User: The target is the regulatory protein RecX from Bifidobacterium, possibly just one domain of it, and the binder is a nanobody.

Target: MRLLDAADRPSGALRDRLIDKGYDDETVAAVVDRLIEVGLVDDESYAQSAVRYCVGRLMGYRGAVMELARKGVDRPLAERVCDEARMSGVFEDAAWELGRRSAAKTQGMDPKVRKRRFWSSGGRKGHDAETLRAVAHELFD

Starting nanobody: QVQLVESGGGLVQPGRSLRLSCAASGYTIGDSNMAWYRQAPGKQRELVASITRRGKTNYADSVKGRFTISRDNGKNTVYLQMNSLKPEDTAVYYCNVAFLGYWGQGTQVTVSS

Where does it sit?

Model: On a mostly helical patch. Numbering each chain sequentially, binder Phe99 in CDR3 lies against target Gln48, Val51, Arg52, Val81, Glu84 and Ala85, while CDR1 and CDR2 meet the target from Met87 to Asp93. All structures and outcomes here come from a prediction model and may not reflect real binding.

User: Is A98P+G101D a gain-of-affinity change? In CDR3, Ala98 grazes target Ser88 and Val90, and Gly101 grazes target Arg52.

Model: Yes, predicted affinity improves greatly, and this becomes the working design. Pro98 rests on target Ser88 and makes a backbone hydrogen bond to Arg52, which also forms a salt bridge with binder Asp101. The pose shifts, moving Phe99 to another patch. Loop stiffening and charge pairing may both help.

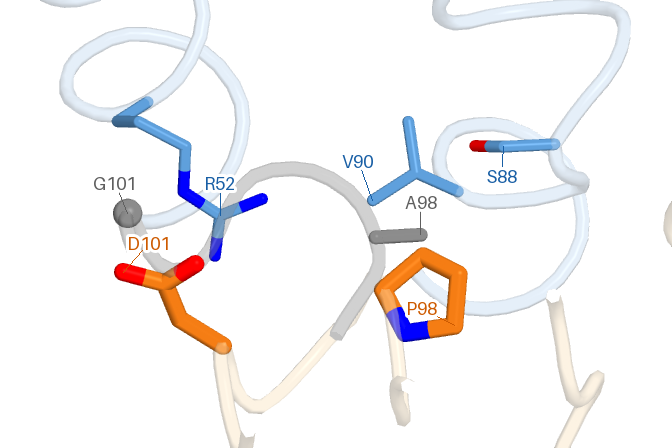
A98P+G101D beside target Arg52, Ser88 and Val90, with old side chains gray, new ones orange and target residues blue. Each close-up shows one of several predicted models, with close polar atoms joined by dashes; the text follows the consensus of the predictions, so the two can differ.

User: Does S32D+R54Q push affinity up or down? Ser32 in CDR1 skims target Asp93, and Arg54 in CDR2 skims target Glu138.

Model: Down, in the prediction, so we keep the working design. Asp32 sits near target Asp93, and Gln54 finds no steady partner. Repulsion between the aspartates is a plausible cause, as is losing a positive charge near acidic residues.

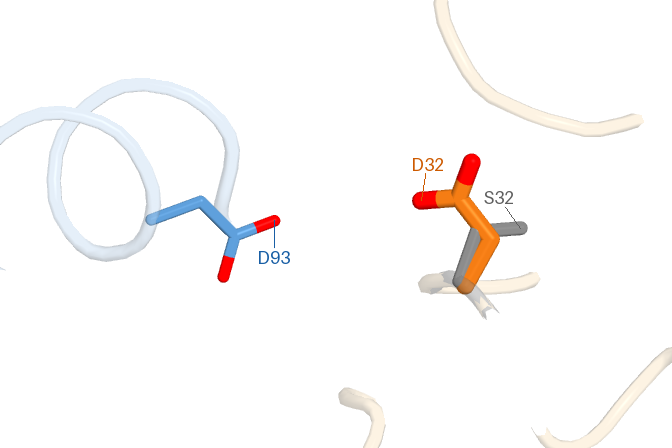
S32D near target Asp93.

User: What happens to binding with N58L+L100R? Asn58 in CDR2 lightly touches target Met87, as Leu100 in CDR3 does target Arg52.

Model: Predicted binding stays about put, and neither change is kept. Leu58 lies against target Met87, a reasonable hydrophobic match, while Arg100 has no lasting contact. Binder Pro98 loses its hydrogen bond, so gains and losses may cancel.

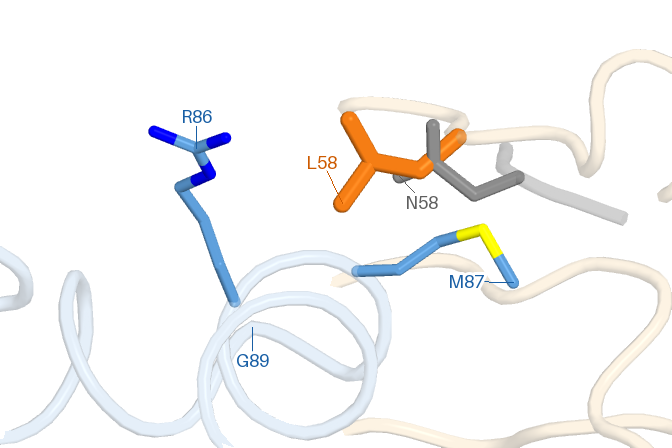
N58L by target Arg86, Met87 and Gly89.

User: Does S50G+F99L do anything? Ser50 in CDR2 hydrogen-bonds to the target's Met87 backbone and touches Ser88. Phe99 now contacts target Val55, Leu58, Asp93, Ala94 and Glu97, with a backbone bond to Arg52.

Model: Yes, it is expected to weaken binding. Gly50 hardly reaches target Met87, and Leu99 settles against target Arg52, Val55 and Val90. Losing the serine's hydroxyl may be the cost, though the changes aren't separated.

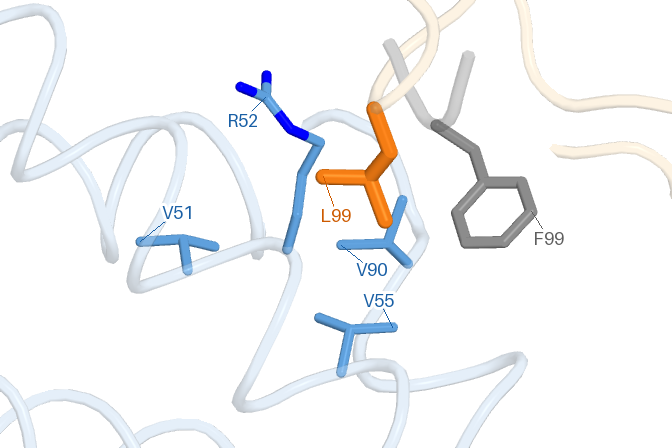
F99L among target Val51, Arg52, Val55 and Val90.

User: What is the net effect of D31G+P98A+D101E? Asp31 in CDR1 has no steady partner, while Pro98 and Asp101 both hold target Arg52.

Model: A large predicted loss, with no reliable placement of the nanobody and so no contacts to interpret. Glutamate keeps the charge but is longer, and alanine and glycine allow more motion, so the loops may be less well organized.

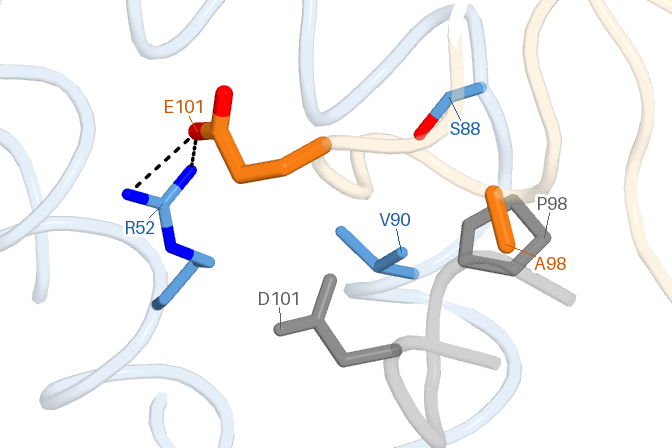
P98A and D101E near target Arg52, Ser88 and Val90.

User: Predict the direction for R53F+F99Y. Arg53 in CDR2 sits near the like-charged target Arg100, and Phe99 lies on the patch around target Val55.

Model: Downward, with computed affinity dropping sharply. The model cannot settle on a binding mode. Removing a repulsion sounds helpful, but a ring at 53 or an added hydroxyl at 99 may fit poorly.

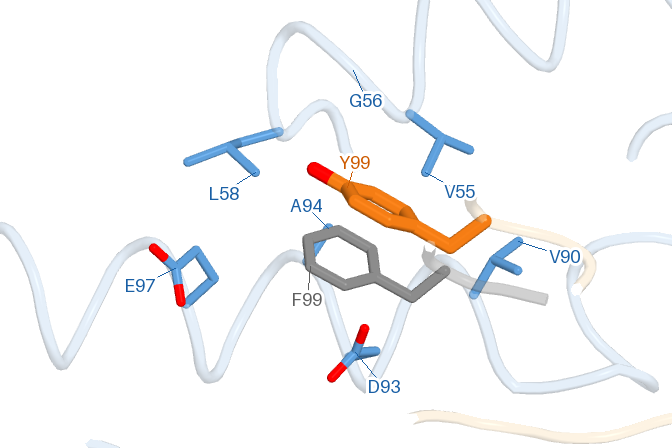
F99Y near target Val55, Leu58, Asp93 and Ala94.

User: Does S32N+P98T gain affinity? Ser32 is just within reach of target Asp93, and Pro98 rests on target Ser88.

Model: No, predicted affinity falls steeply, and the docking becomes uncertain. Threonine lacks the ring that restricts proline's backbone, which may matter, though Asn32 could contribute.

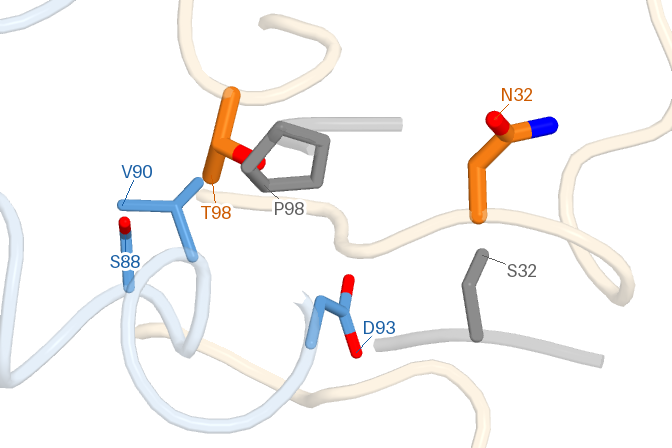
S32N+P98T beside target Ser88, Val90 and Asp93.

User: And S32T+F99Y, up or down? Ser32 brushes target Asp93, while Phe99 touches target Val55, Leu58 and their neighbors.

Model: Down, by the model's estimate. Thr32 has no stable contact, and Tyr99 lies against target Val51, Arg52, Ala85 and Val90. Both tyrosine variants lose ground, so its hydroxyl may suit this largely nonpolar surface poorly, but neither isolates it.

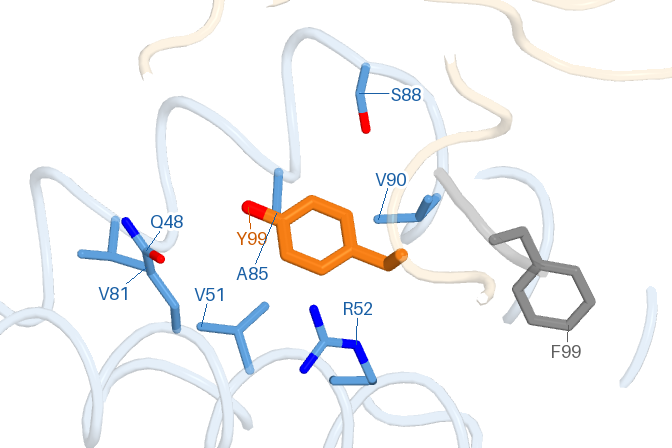
F99Y among target Val51, Arg52, Ala85 and Val90.

User: Suppose I introduce P98W+F99A. What happens? Both old residues bond to target Arg52 through the backbone, and their rings lie against the target.

Model: Predicted binding decreases greatly, with no trustworthy complex. Tryptophan may crowd target Ser88, while alanine removes most of the hydrophobic surface at 99.

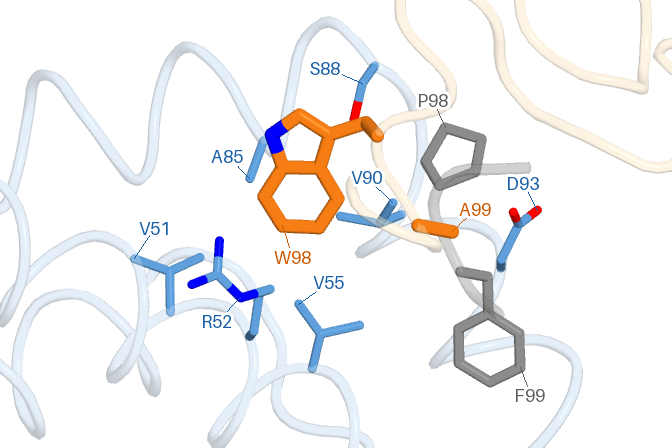
P98W+F99A near target Arg52, Val55, Ser88 and Val90.

User: Does N58R+P98Y affect binding at all? Asn58 grazes target Met87, and Pro98 touches target Ser88 and Arg52.

Model: Yes, it weakens modelled binding severely, leaving the placement unresolved. A large ring at 98 is again suspect, although the long, charged Arg58 could also interfere.

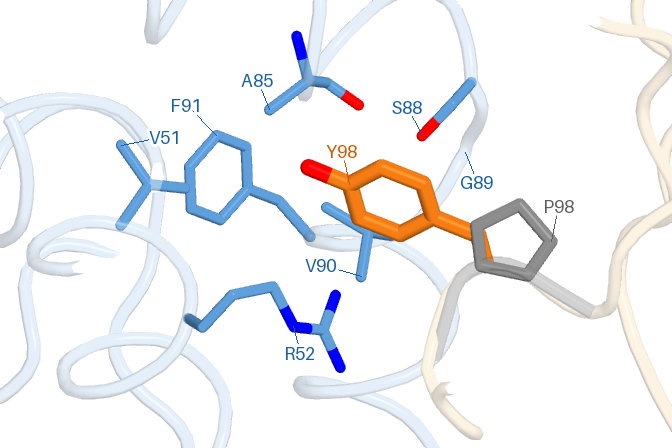
P98Y near target Arg52, Ala85, Ser88 and Val90.

User: What is the net effect of N33D+F99D? Asn33 in CDR1 touches and hydrogen-bonds to target Gly89 and Asp93, and Phe99 reaches target Val55, Asp93 and Glu97.

Model: A heavy loss is predicted, and no dependable pose emerges. Both changes bring negative charge toward target Asp93 and its acidic neighbors, so repulsion is likely, on top of losing a hydrophobic ring.

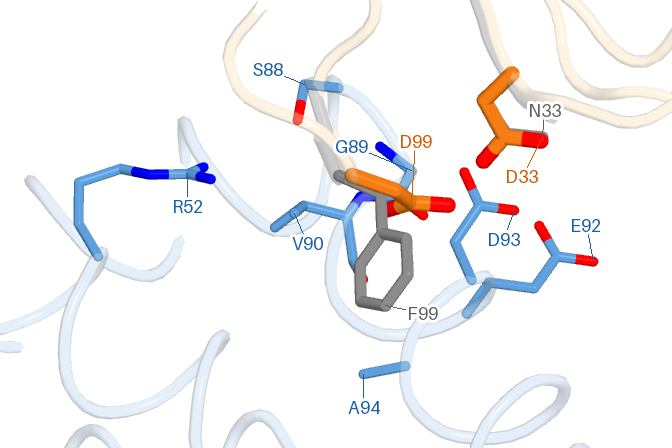
N33D+F99D near target Gly89, Glu92, Asp93 and Ala94.

User: Which way does S32N+N33K shift affinity? Ser32 skims target Asp93, and Asn33 sits against target Gly89 and Asp93.

Model: Far downward in the prediction, with the nanobody's position in doubt. Lysine would complement the target's acids but may be too long for this close approach. Asn32 appears in an earlier loss too, so it remains a suspect.

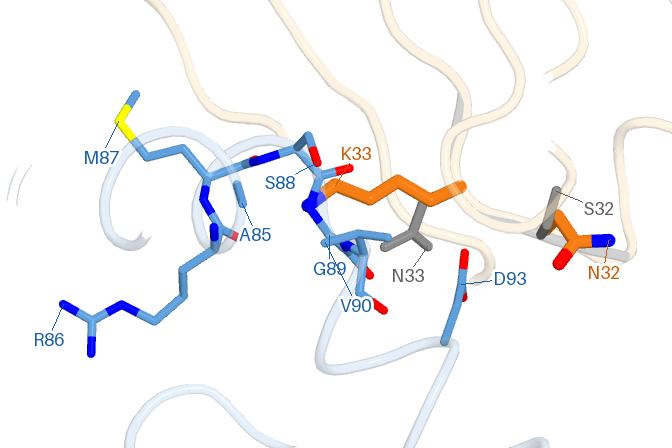
S32N+N33K near target Ser88, Gly89 and Asp93.

User: Is P98H+F99L a gain? Pro98 lies on target Ser88, and Phe99 on target Val55, Leu58 and Ala94.

Model: No, expected affinity drops greatly, without a credible docked structure. The earlier Leu99 variant still docked, which suggests His98 is the bigger problem.

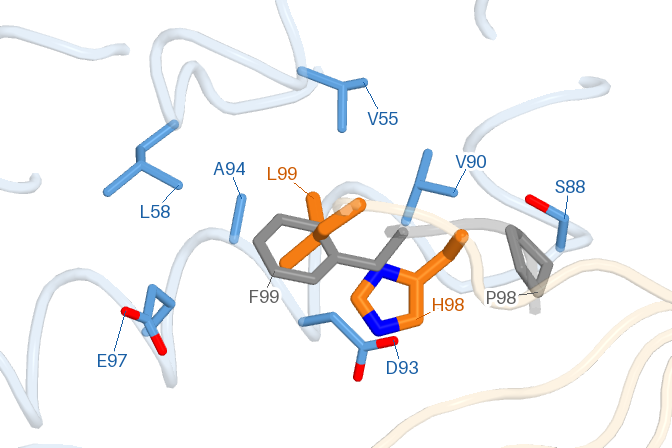
P98H+F99L near target Val55, Leu58, Ser88 and Val90.

User: Your opinion on Y59S+P98Y, up or down? Tyr59 in CDR2 only brushes target Met87, and Pro98 meets target Ser88 and Arg52.

Model: Sharply down, as computed, with no well-defined complex. Tyr98 has now fared badly with different companions, pointing to the proline's replacement, though Ser59 could also disturb the fold.

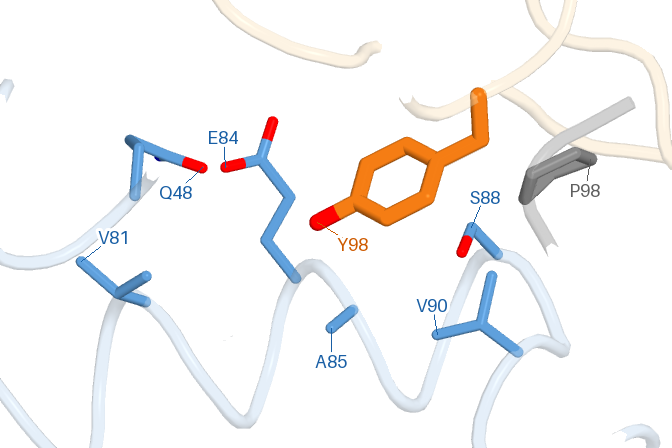
P98Y near target Glu84, Ala85, Ser88 and Val90.

User: What happens with R54K+L100E? Arg54 makes glancing contact with target Glu138, and Leu100 with target Arg52.

Model: Predicted binding decreases greatly, and the model cannot place the nanobody firmly. Such faint original contacts don't explain so large a loss.

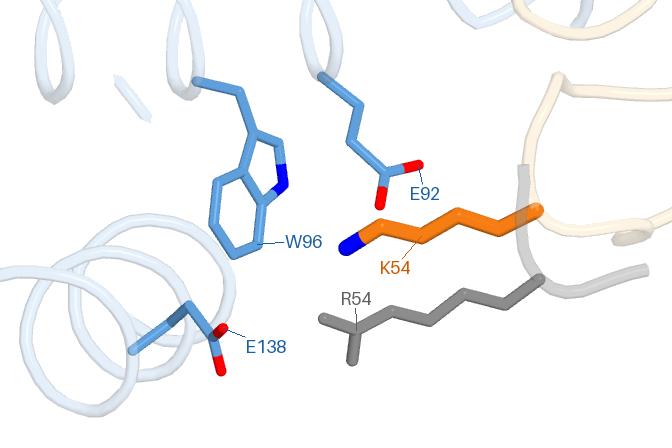
R54K near target Glu92, Trp96 and Glu138.

User: Does N33A+F99L do anything? Asn33 hydrogen-bonds to target Gly89 and Asp93, and Phe99 spans the target from Val55 and Leu58 to Glu97.

Model: Yes, it greatly strengthens predicted binding and becomes the working design. Ala33 loses the bond to target Gly89 but still nestles against it and keeps the backbone bond to Asp93. Leu99 contacts target Val90, Asp93 and Ala94, retaining the backbone bond to Arg52. Since Leu99 also appears in losses, a snugger fit at 33 may be responsible, or the combination.

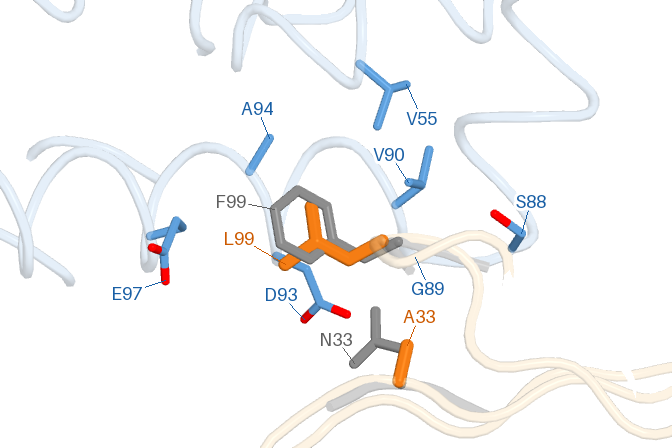
N33A+F99L near target Gly89, Val90, Asp93 and Ala94.

User: What is the net effect of A33F+L100S? Ala33 sits against target Gly89 and bonds to Asp93, while Leu100 grazes target Arg52.

Model: A large net loss in predicted binding, with no convincing pose. Phenylalanine may be too bulky beside target Gly89, though this step alone cannot clear Ser100.

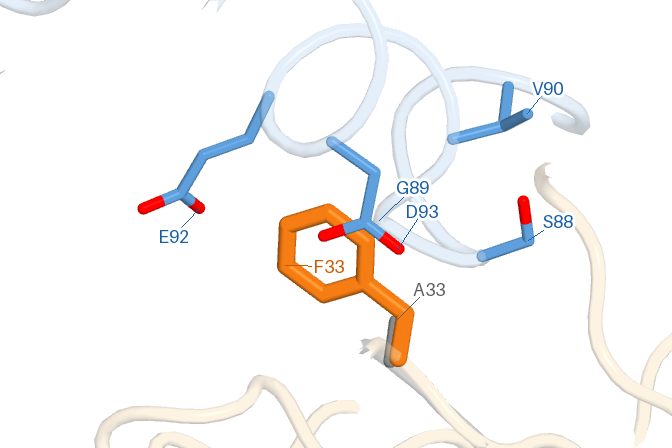
A33F near target Ser88, Gly89, Glu92 and Asp93.

User: Predict the direction for K56R+L99F+L100S. Lys56 in CDR2 now has no steady partner, Leu99 contacts target Arg52, Val90, Asp93 and Ala94, and Leu100 skims target Arg52.

Model: Upward. Predicted affinity rises, making this the working design. Arg56 lies against target Glu92 and forms a salt bridge, while Ser100 scarcely touches Arg52. The pose shifts, returning Phe99 to target Gln48, Val51, Val81, Glu84 and Ala85, and binder framework Tyr37 gains a hydrogen bond to Glu84. The charge pair and ring packing probably contribute, but neither is isolated. Ser100 being tolerated here points to Phe33 in the previous loss.

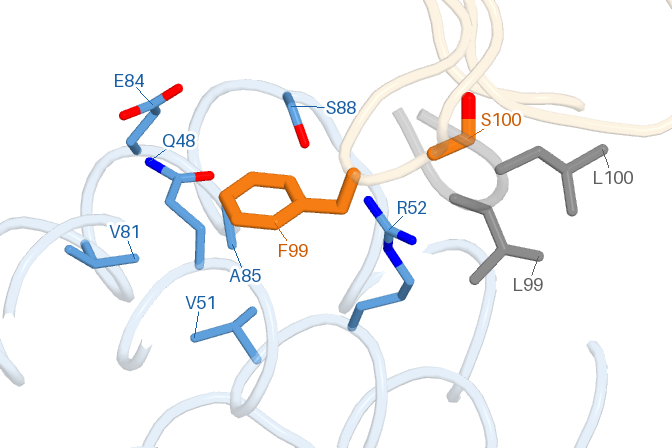
L99F and L100S near target Gln48, Val51, Arg52, Val81, Glu84 and Ala85.

User: Which design is best overall, and what does this target want?

Model: The last working design, carrying N33A+K56R+A98P+L100S+G101D. It is predicted to bind far better than the start, with a confidently modelled interface.

Final nanobody: QVQLVESGGGLVQPGRSLRLSCAASGYTIGDSAMAWYRQAPGKQRELVASITRRGRTNYADSVKGRFTISRDNGKNTVYLQMNSLKPEDTAVYYCNVPFSDYWGQGTQVTVSS

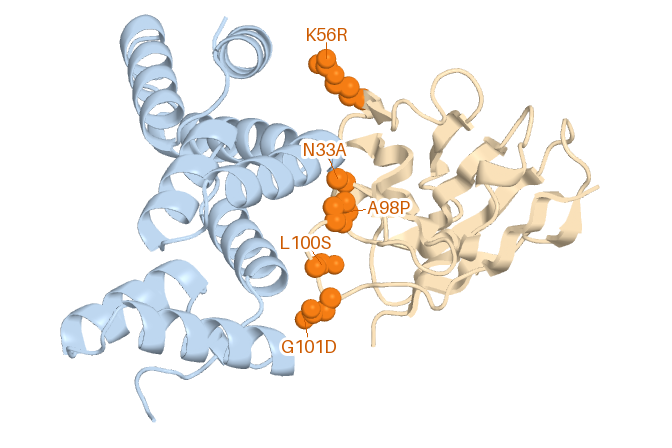
The final complex, with the target pale blue, the binder pale orange and side chains that differ from the start as orange spheres.

The predictions favor a CDR3 with proline at 98 against target Ser88, a hydrophobic phenylalanine or leucine at 99, and aspartate at 101 pairing with target Arg52. They favor a small alanine at binder 33, whose backbone bonds to target Asp93, and arginine at binder 56 facing target Glu92. Binder Ser50 and Asn58 hydrogen-bond to the target's Met87 backbone, and binder Tyr37, Leu47 and Arg54 add contacts with target Glu84, Met87 and Trp96, respectively.

They disfavor replacing Pro98, bulky or charged residues at 33, tyrosine, alanine or aspartate at 99, and new negative charge near target Asp93. Every step combines changes, so these preferences for single positions remain inferences.